Q: A valine at the end of a helix, with a glycine just after it and acidic side chains nearby, marks the site on this target, a dinitrogenase iron-molybdenum cofactor biosynthesis domain-containing protein from Phycisphaerales.

The target sequence is: MLLRIAIPTVDGQFSPHFGKCDGLYICEFNPQTRVVVNPRIVTRPAHTKLHDLGHMLLELSVDMVLGGGMNPNTVANLESVGIDCCLGMSGKTPLDVLHNYDHNPDQERSNICPGVQNPNYQCKYDC

The starting minibinder, 64 residues long, is: SPEYDAGTEAGRINFFASSIELASSPGILERLLRRLPPEEIRAKLSPRVRARFEELLARQRAAQ

Predicted structure:
Amino acid sequence: MLLRIAIPTVDGQFSPHFGKCDGLYICEFNPQTRVVVNPRIVTRPAHTKLHDLGHMLLELSVDMVLGGGMNPNTVANLESVGIDCCLGMSGKTPLDVLHNYDHNPDQERSNICPGVQNPNYQCKYDC
Amino acid sequence: SPEYDAGTEAGRINFFASSIELASSPGILERLLRRLPPEEIRAKLSPRVRARFEELLARQRAAQ
């Protein structure tokens, strides 16, 4: 069974901040065979707001986002429409991030957005 | 930017409602229905958006 994975990018590299991405690495991944199918980057249109980026994921039929930090409100929105968010990921390239996820898919990870650890913190960037 | 404020219940309902309006494509509606039964979807929607949702469901059934 294939999962459609989205990984936020800036200039083709993994972006630890979901809201700051300029593109999304998209692929279909088989967790049993570990085969990656149809890898591609979809460019984020200029001036796309966080809500519209979430709708873009839905239009792309994304099952799961592998990210570093994401605004907790954005996490709640994506999960409300059935898009899973696996956060606290790291890696240089999107493929590195996917490989790190697949190596330990049940690993406990935490959202690295500063607003998660400090409720008085205002995120200066759209995480 | 906190446009479409997702930190409140109203913001979550607004995002979910706009997702239903976007779901005019068959693939999006099918994915939403795989994850949530129609009665749970109806419960989250205002009367206006619920009417849109029912229209989309009727179109999907007619196309089968």

How does the binder sit on it?

A: It has no reliable placement at the outset. All structures and outcomes here are predictions from a model, and none has been checked by experiment. Each variant is compared with the parent sequence, meaning the best design so far.

Q: What do the binder mutations S1M and R31Q do together?

A: They leave the score about level, so neither is kept. Ser1 is at the binder's tip, and Arg31 gives up its positive charge in helix 2. The placement stays uncertain.

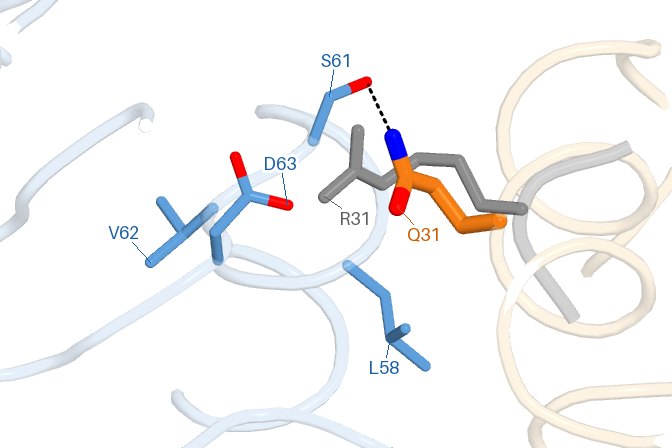
R31Q is shown near target Leu58, Ser61, Val62 and Asp63, with the old side chain gray, the new one orange and target residues blue. Only one of the repeated predictions is pictured each time, with dashes for its possible hydrogen bonds; the text follows the consensus of the predictions, so the two can differ.

Q: What about F16R?

A: This mutation is expected to hurt. It swaps an aromatic ring in binder helix 1 for a long, charged side chain, but neither version docks clearly enough for contacts to explain the result.

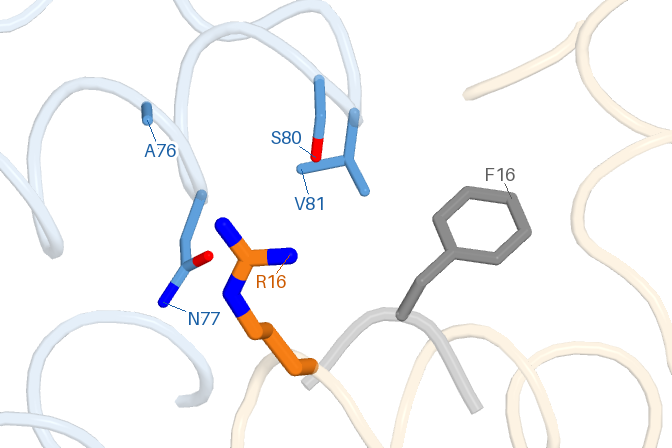
F16R is shown with target Ala76, Asn77, Ser80 and Val81.

Q: And E3S, A6T and S19P?

A: The variant is inferior by the score. The first two mutations lie in the binder's opening loop, and the third is in helix 1. Proline can disrupt a helix, but with three changes and no dependable pose, that is only a possible cause.

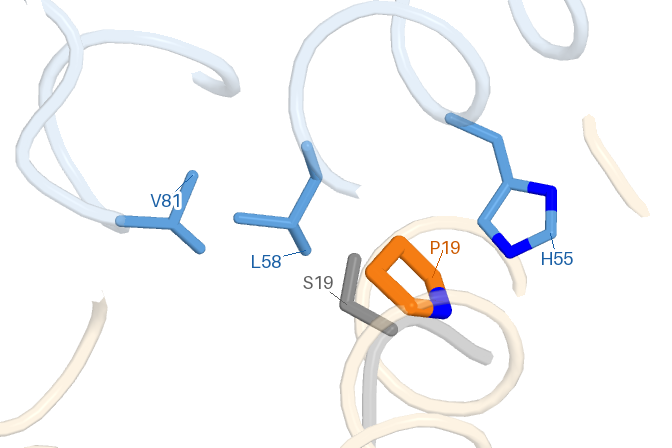
S19P appears beside target His55, Leu58 and Val81.

Q: How does F16G fare with R31E?

A: The pair is expected to hurt. Glycine may loosen binder helix 1, while glutamate reverses a charge in helix 2. The docking remains unresolved, and the two effects cannot be separated.

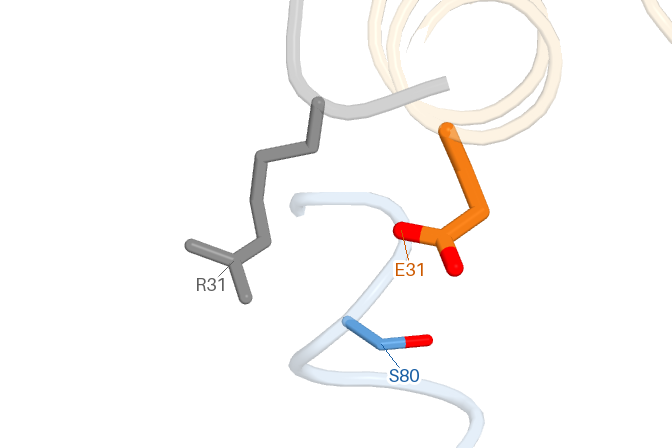
R31E is shown near target Ser80, with the old binder laid onto the new pose.

Q: What does S19E do alone?

A: By the score, it is inferior. A small hydroxyl side chain in binder helix 1 becomes a longer acidic one. That might suit a site with several acids poorly, though there are no trustworthy contacts to confirm it.

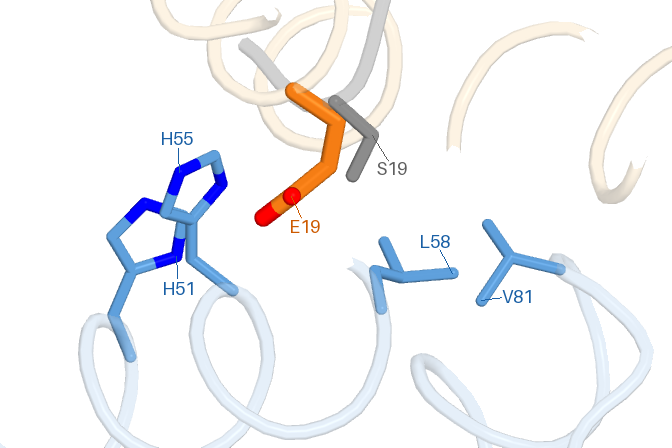
S19E is drawn with target His51, His55, Leu58 and Val81.

Q: And A6L with R35N?

A: These mutations are expected to hurt. The binder's opening loop gains hydrophobic bulk, and helix 2 trades a long cation for a short amide. Without a settled pose, the cause is unclear.

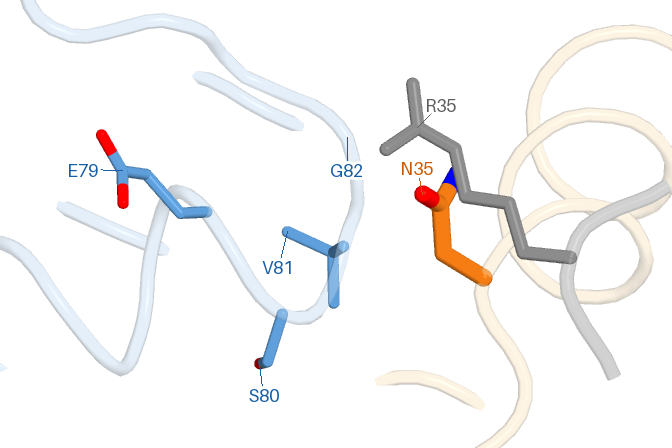
R35N is shown with target Glu79, Ser80, Val81 and Gly82, the old binder laid onto the new pose.

Q: What happens with R35Y?

A: It makes little difference. The binder's placement is uncertain with either arginine or an aromatic ring here, and the starting design is still the parent sequence.

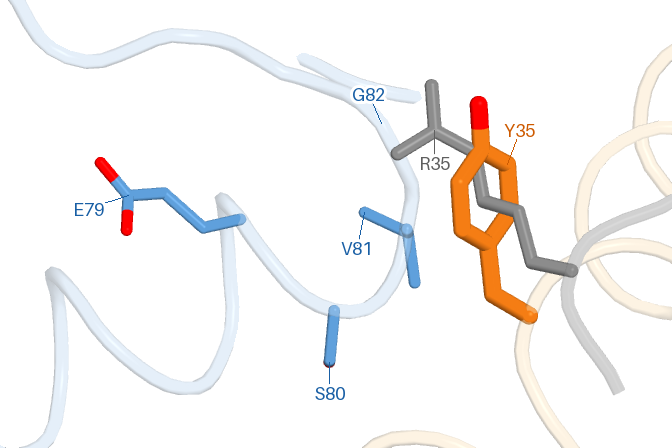
R35Y appears near target Glu79, Ser80, Val81 and Gly82, the old binder laid onto the new pose.

Q: What about F15Y, L22K and S25D?

A: This variant is superior by the score, and all three mutations carry forward. A defined interface appears. In binder helix 1, Tyr15 rests against target Asn77 and Val81, and Lys22 lies against target His55. In the following loop, binder Asp25 hydrogen-bonds to target Ser61. Tyrosine and lysine both combine a packing surface with a polar end, which plausibly suits this partly polar patch, but no single mutation can take the credit.

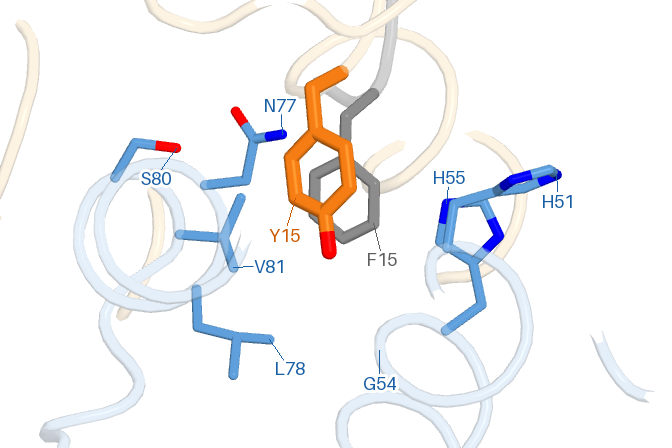
F15Y is shown among target residues including His51, His55, Asn77 and Val81.

Q: On that parent sequence, what do R31Q and L36Q do?

A: They are expected to help, and both are kept. Binder Arg31 forms a salt bridge with target Asp63 and touches Gly82. Gln31 gives up the bridge, but contacts target Leu58 and Gly82 and hydrogen-bonds to the backbones of Val62 and Gly82. In the loop after helix 2, binder Leu36 has no lasting contact, while Gln36 grazes target Ser80.

Elsewhere, binder Ser24 gains a hydrogen bond to target Glu59, and binder Arg35 loses its packing against target Gly82. An amide is well suited to pairing with exposed backbone, which may contribute, although neither mutation is tried alone.

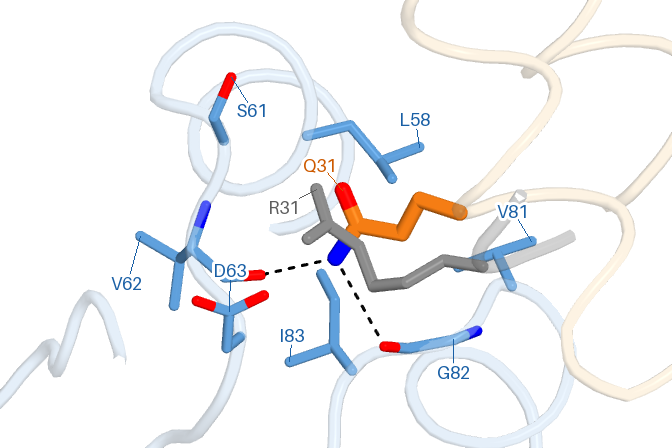
R31Q is drawn with target residues including Leu58, Val62, Asp63 and Gly82.

Q: And Q36Y?

A: Tyrosine is inferior by the score, so binder Gln36 stays. Either side chain only brushes target Ser80. Binder Arg35 gains contact with that serine, but binder Gln31 loses its hydrogen bond to the target's Gly82 backbone, and binder Leu32 comes away from target Leu58. The ring may disturb the seating of helix 2 while adding little itself.

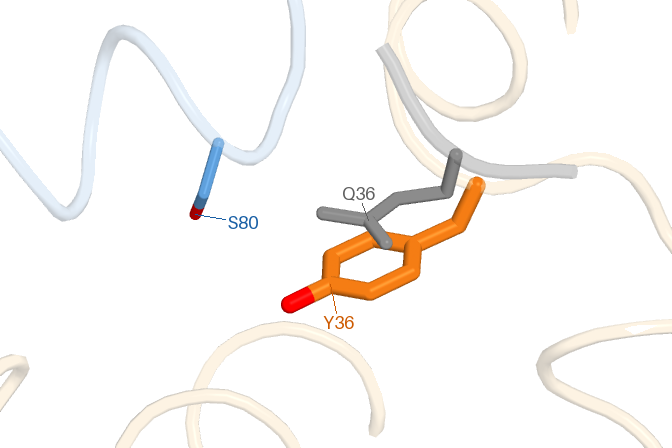
Q36Y is shown beside target Ser80.

Q: What comes of K22F, R34K and R35Q?

A: They are expected to hurt badly, and the binder no longer has a reliable placement. In the parent sequence, Lys22 lies against target His55. Binder Arg34 forms a salt bridge with target Asp63, and both touches Gly82 and hydrogen-bonds to its backbone. Binder Arg35 pairs with target Asp84 and bonds to the backbone of Glu79. Arginine's branched end can engage an acid and a carbonyl at once, which lysine and glutamine may fail to reproduce. K22F could also be responsible.

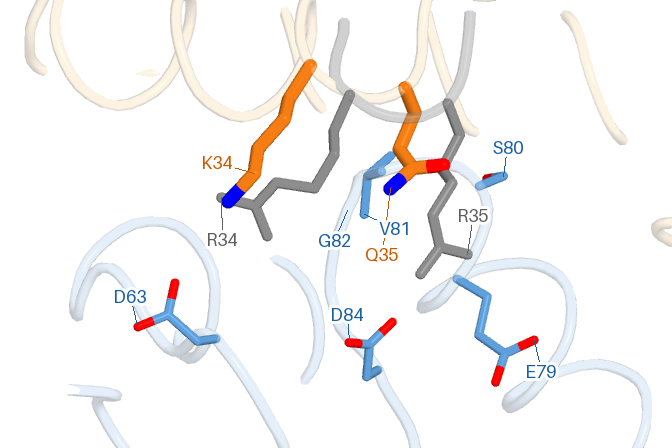
R34K and R35Q appear with target residues including Asp63, Glu79, Gly82 and Asp84.

Q: How does Q31H compare?

A: It is superior by the score and enters the parent sequence. Like glutamine, binder His31 contacts target Leu58 and hydrogen-bonds to the Val62 backbone. It adds packing against target Ser61 and a hydrogen bond to Asp63, while its link to Gly82 is backbone to backbone. Binder Leu32 loses contact with target Leu58. The gain belongs to this one mutation, perhaps because the ring offers both a flat packing face and hydrogen-bonding nitrogens.

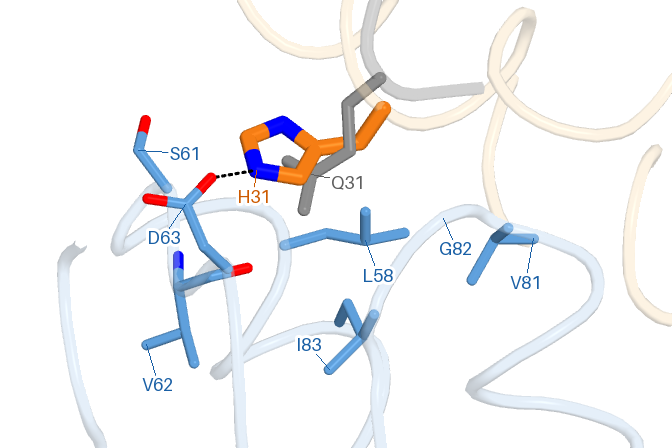
Q31H is shown with target residues including Leu58, Ser61, Val62, Asp63 and Gly82.

Q: What about I28V?

A: The mutation is expected to help, and it is retained. In binder helix 2, Ile28 only skims target Leu58 and Glu59, whereas Val28 settles against Leu58. Being one carbon smaller may let it fit more comfortably while remaining hydrophobic.

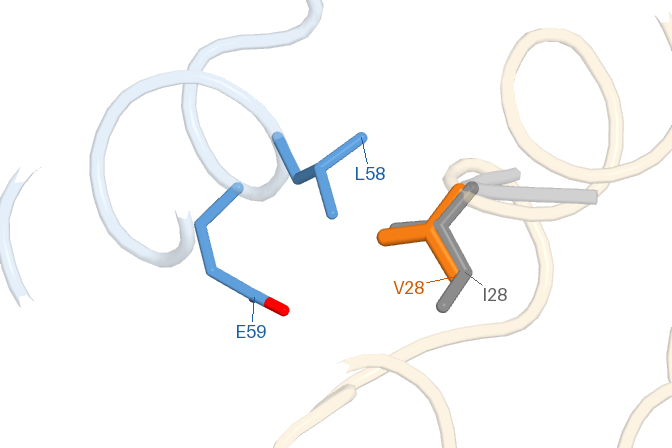
I28V is drawn beside target Leu58 and Glu59.

Q: And F16L with S19T?

A: By the score, this pair is superior, and both mutations carry forward. Binder Phe16 leans on target Val81, while Leu16 makes no persistent contact. Binder Ser19 only grazes target His55, Leu58 and Val81, but Thr19 packs against Val81, so that contact effectively moves one turn along helix 1.

Binder Arg35 also gains a salt bridge with target Glu79 and contact with Gly82, while binder His31 loses its hydrogen bond to target Asp63. Threonine's extra methyl group plausibly suits the valine, though removing the bulky ring could matter as much.

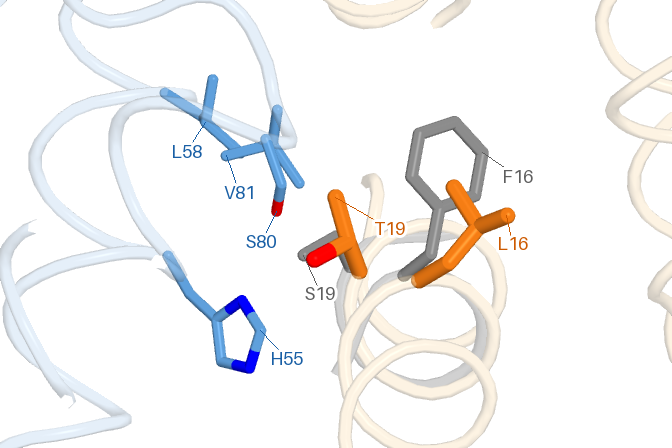
F16L and S19T are shown with target His55, Leu58, Ser80 and Val81.

Q: What do R34A and R35A do?

A: The variant is far inferior by the score. Binder Arg34 holds target Asp63 and the Gly82 backbone, whereas Ala34 has no steady partner. Binder Arg35 forms salt bridges with target Glu79 and Asp84, bonds to the Glu79 backbone and lies along Glu79, Ser80 and Gly82. Ala35 merely rests on target Val81. Binder Val28, whose contact with target Leu58 has lapsed in the parent sequence, regains it, but that does not compensate. The arginines evidently matter as a pair, probably through their charge and reach, though their separate shares are unknown.

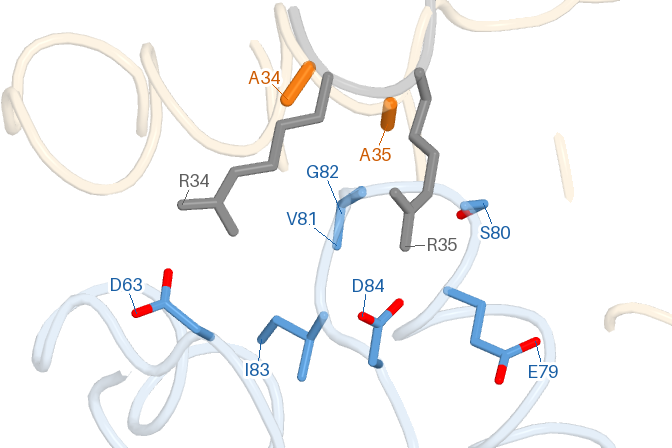
R34A and R35A appear with target residues including Asp63, Glu79, Val81, Gly82 and Asp84.

Q: And Y15R with R35G?

A: Together they are expected to hurt greatly, and the docking becomes uncertain. Y15R removes the binder ring that covers target Asn77 and Val81. R35G removes the side chain that reaches target Glu79 and Asp84, and may also weaken helix 2. Either mutation, or both, could explain the drop.

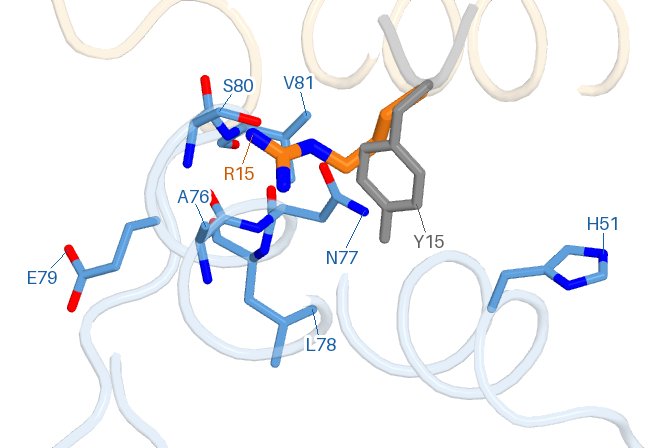
Y15R is shown near target residues including His51, Asn77 and Val81, with the variant laid onto the earlier design's pose.

Q: Which design is best overall?

A: It is the variant that adds F16L and S19T to F15Y, L22K, S25D, I28V, R31H and L36Q. It is far superior to the start by the score, and its interface is predicted with confidence.

Its sequence is: SPEYDAGTEAGRINYLASTIEKASDPGVLEHLLRRQPPEEIRAKLSPRVRARFEELLARQRAAQ

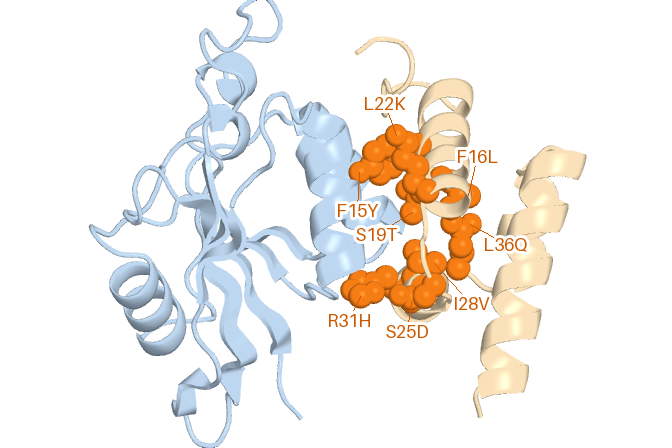
The final complex is shown with the target pale blue, the binder pale orange and side chains that differ from the start as orange spheres.

Q: What does this target want from a binder?

A: The predictions favor modest hydrophobic packing ringed by polar contacts. Target Val81 is covered by the binder's aromatic Tyr15, small branched Thr19 and aliphatic Leu32. Beside target Leu58, single mutations favor valine over isoleucine at binder position 28, and histidine over glutamine at 31, where the residue both packs and bonds to the target's backbone. Binder positions 34 and 35 appear best served by arginines, which reach target Asp63, Glu79 and Asp84 along with nearby backbone.

Further along the interface, binder Lys22 pairs with target Asp52 and lies against His55, which also hydrogen-bonds to binder Ser18. Binder Tyr4 rests on target His51, and the backbone of the opening loop bonds to target Asn73 and Asn77, although no variant isolates these contacts.

The predictions disfavor arginine at binder position 16 and glutamate at 19, at least in the starting design, and tyrosine in place of glutamine at 36. Proline or glycine in the helices is also suspect, though each appears only alongside other mutations. Above all, they argue against removing the arginine pair: once the interface is defined, every variant that replaces Arg35, always with another interface residue, is expected to hurt severely.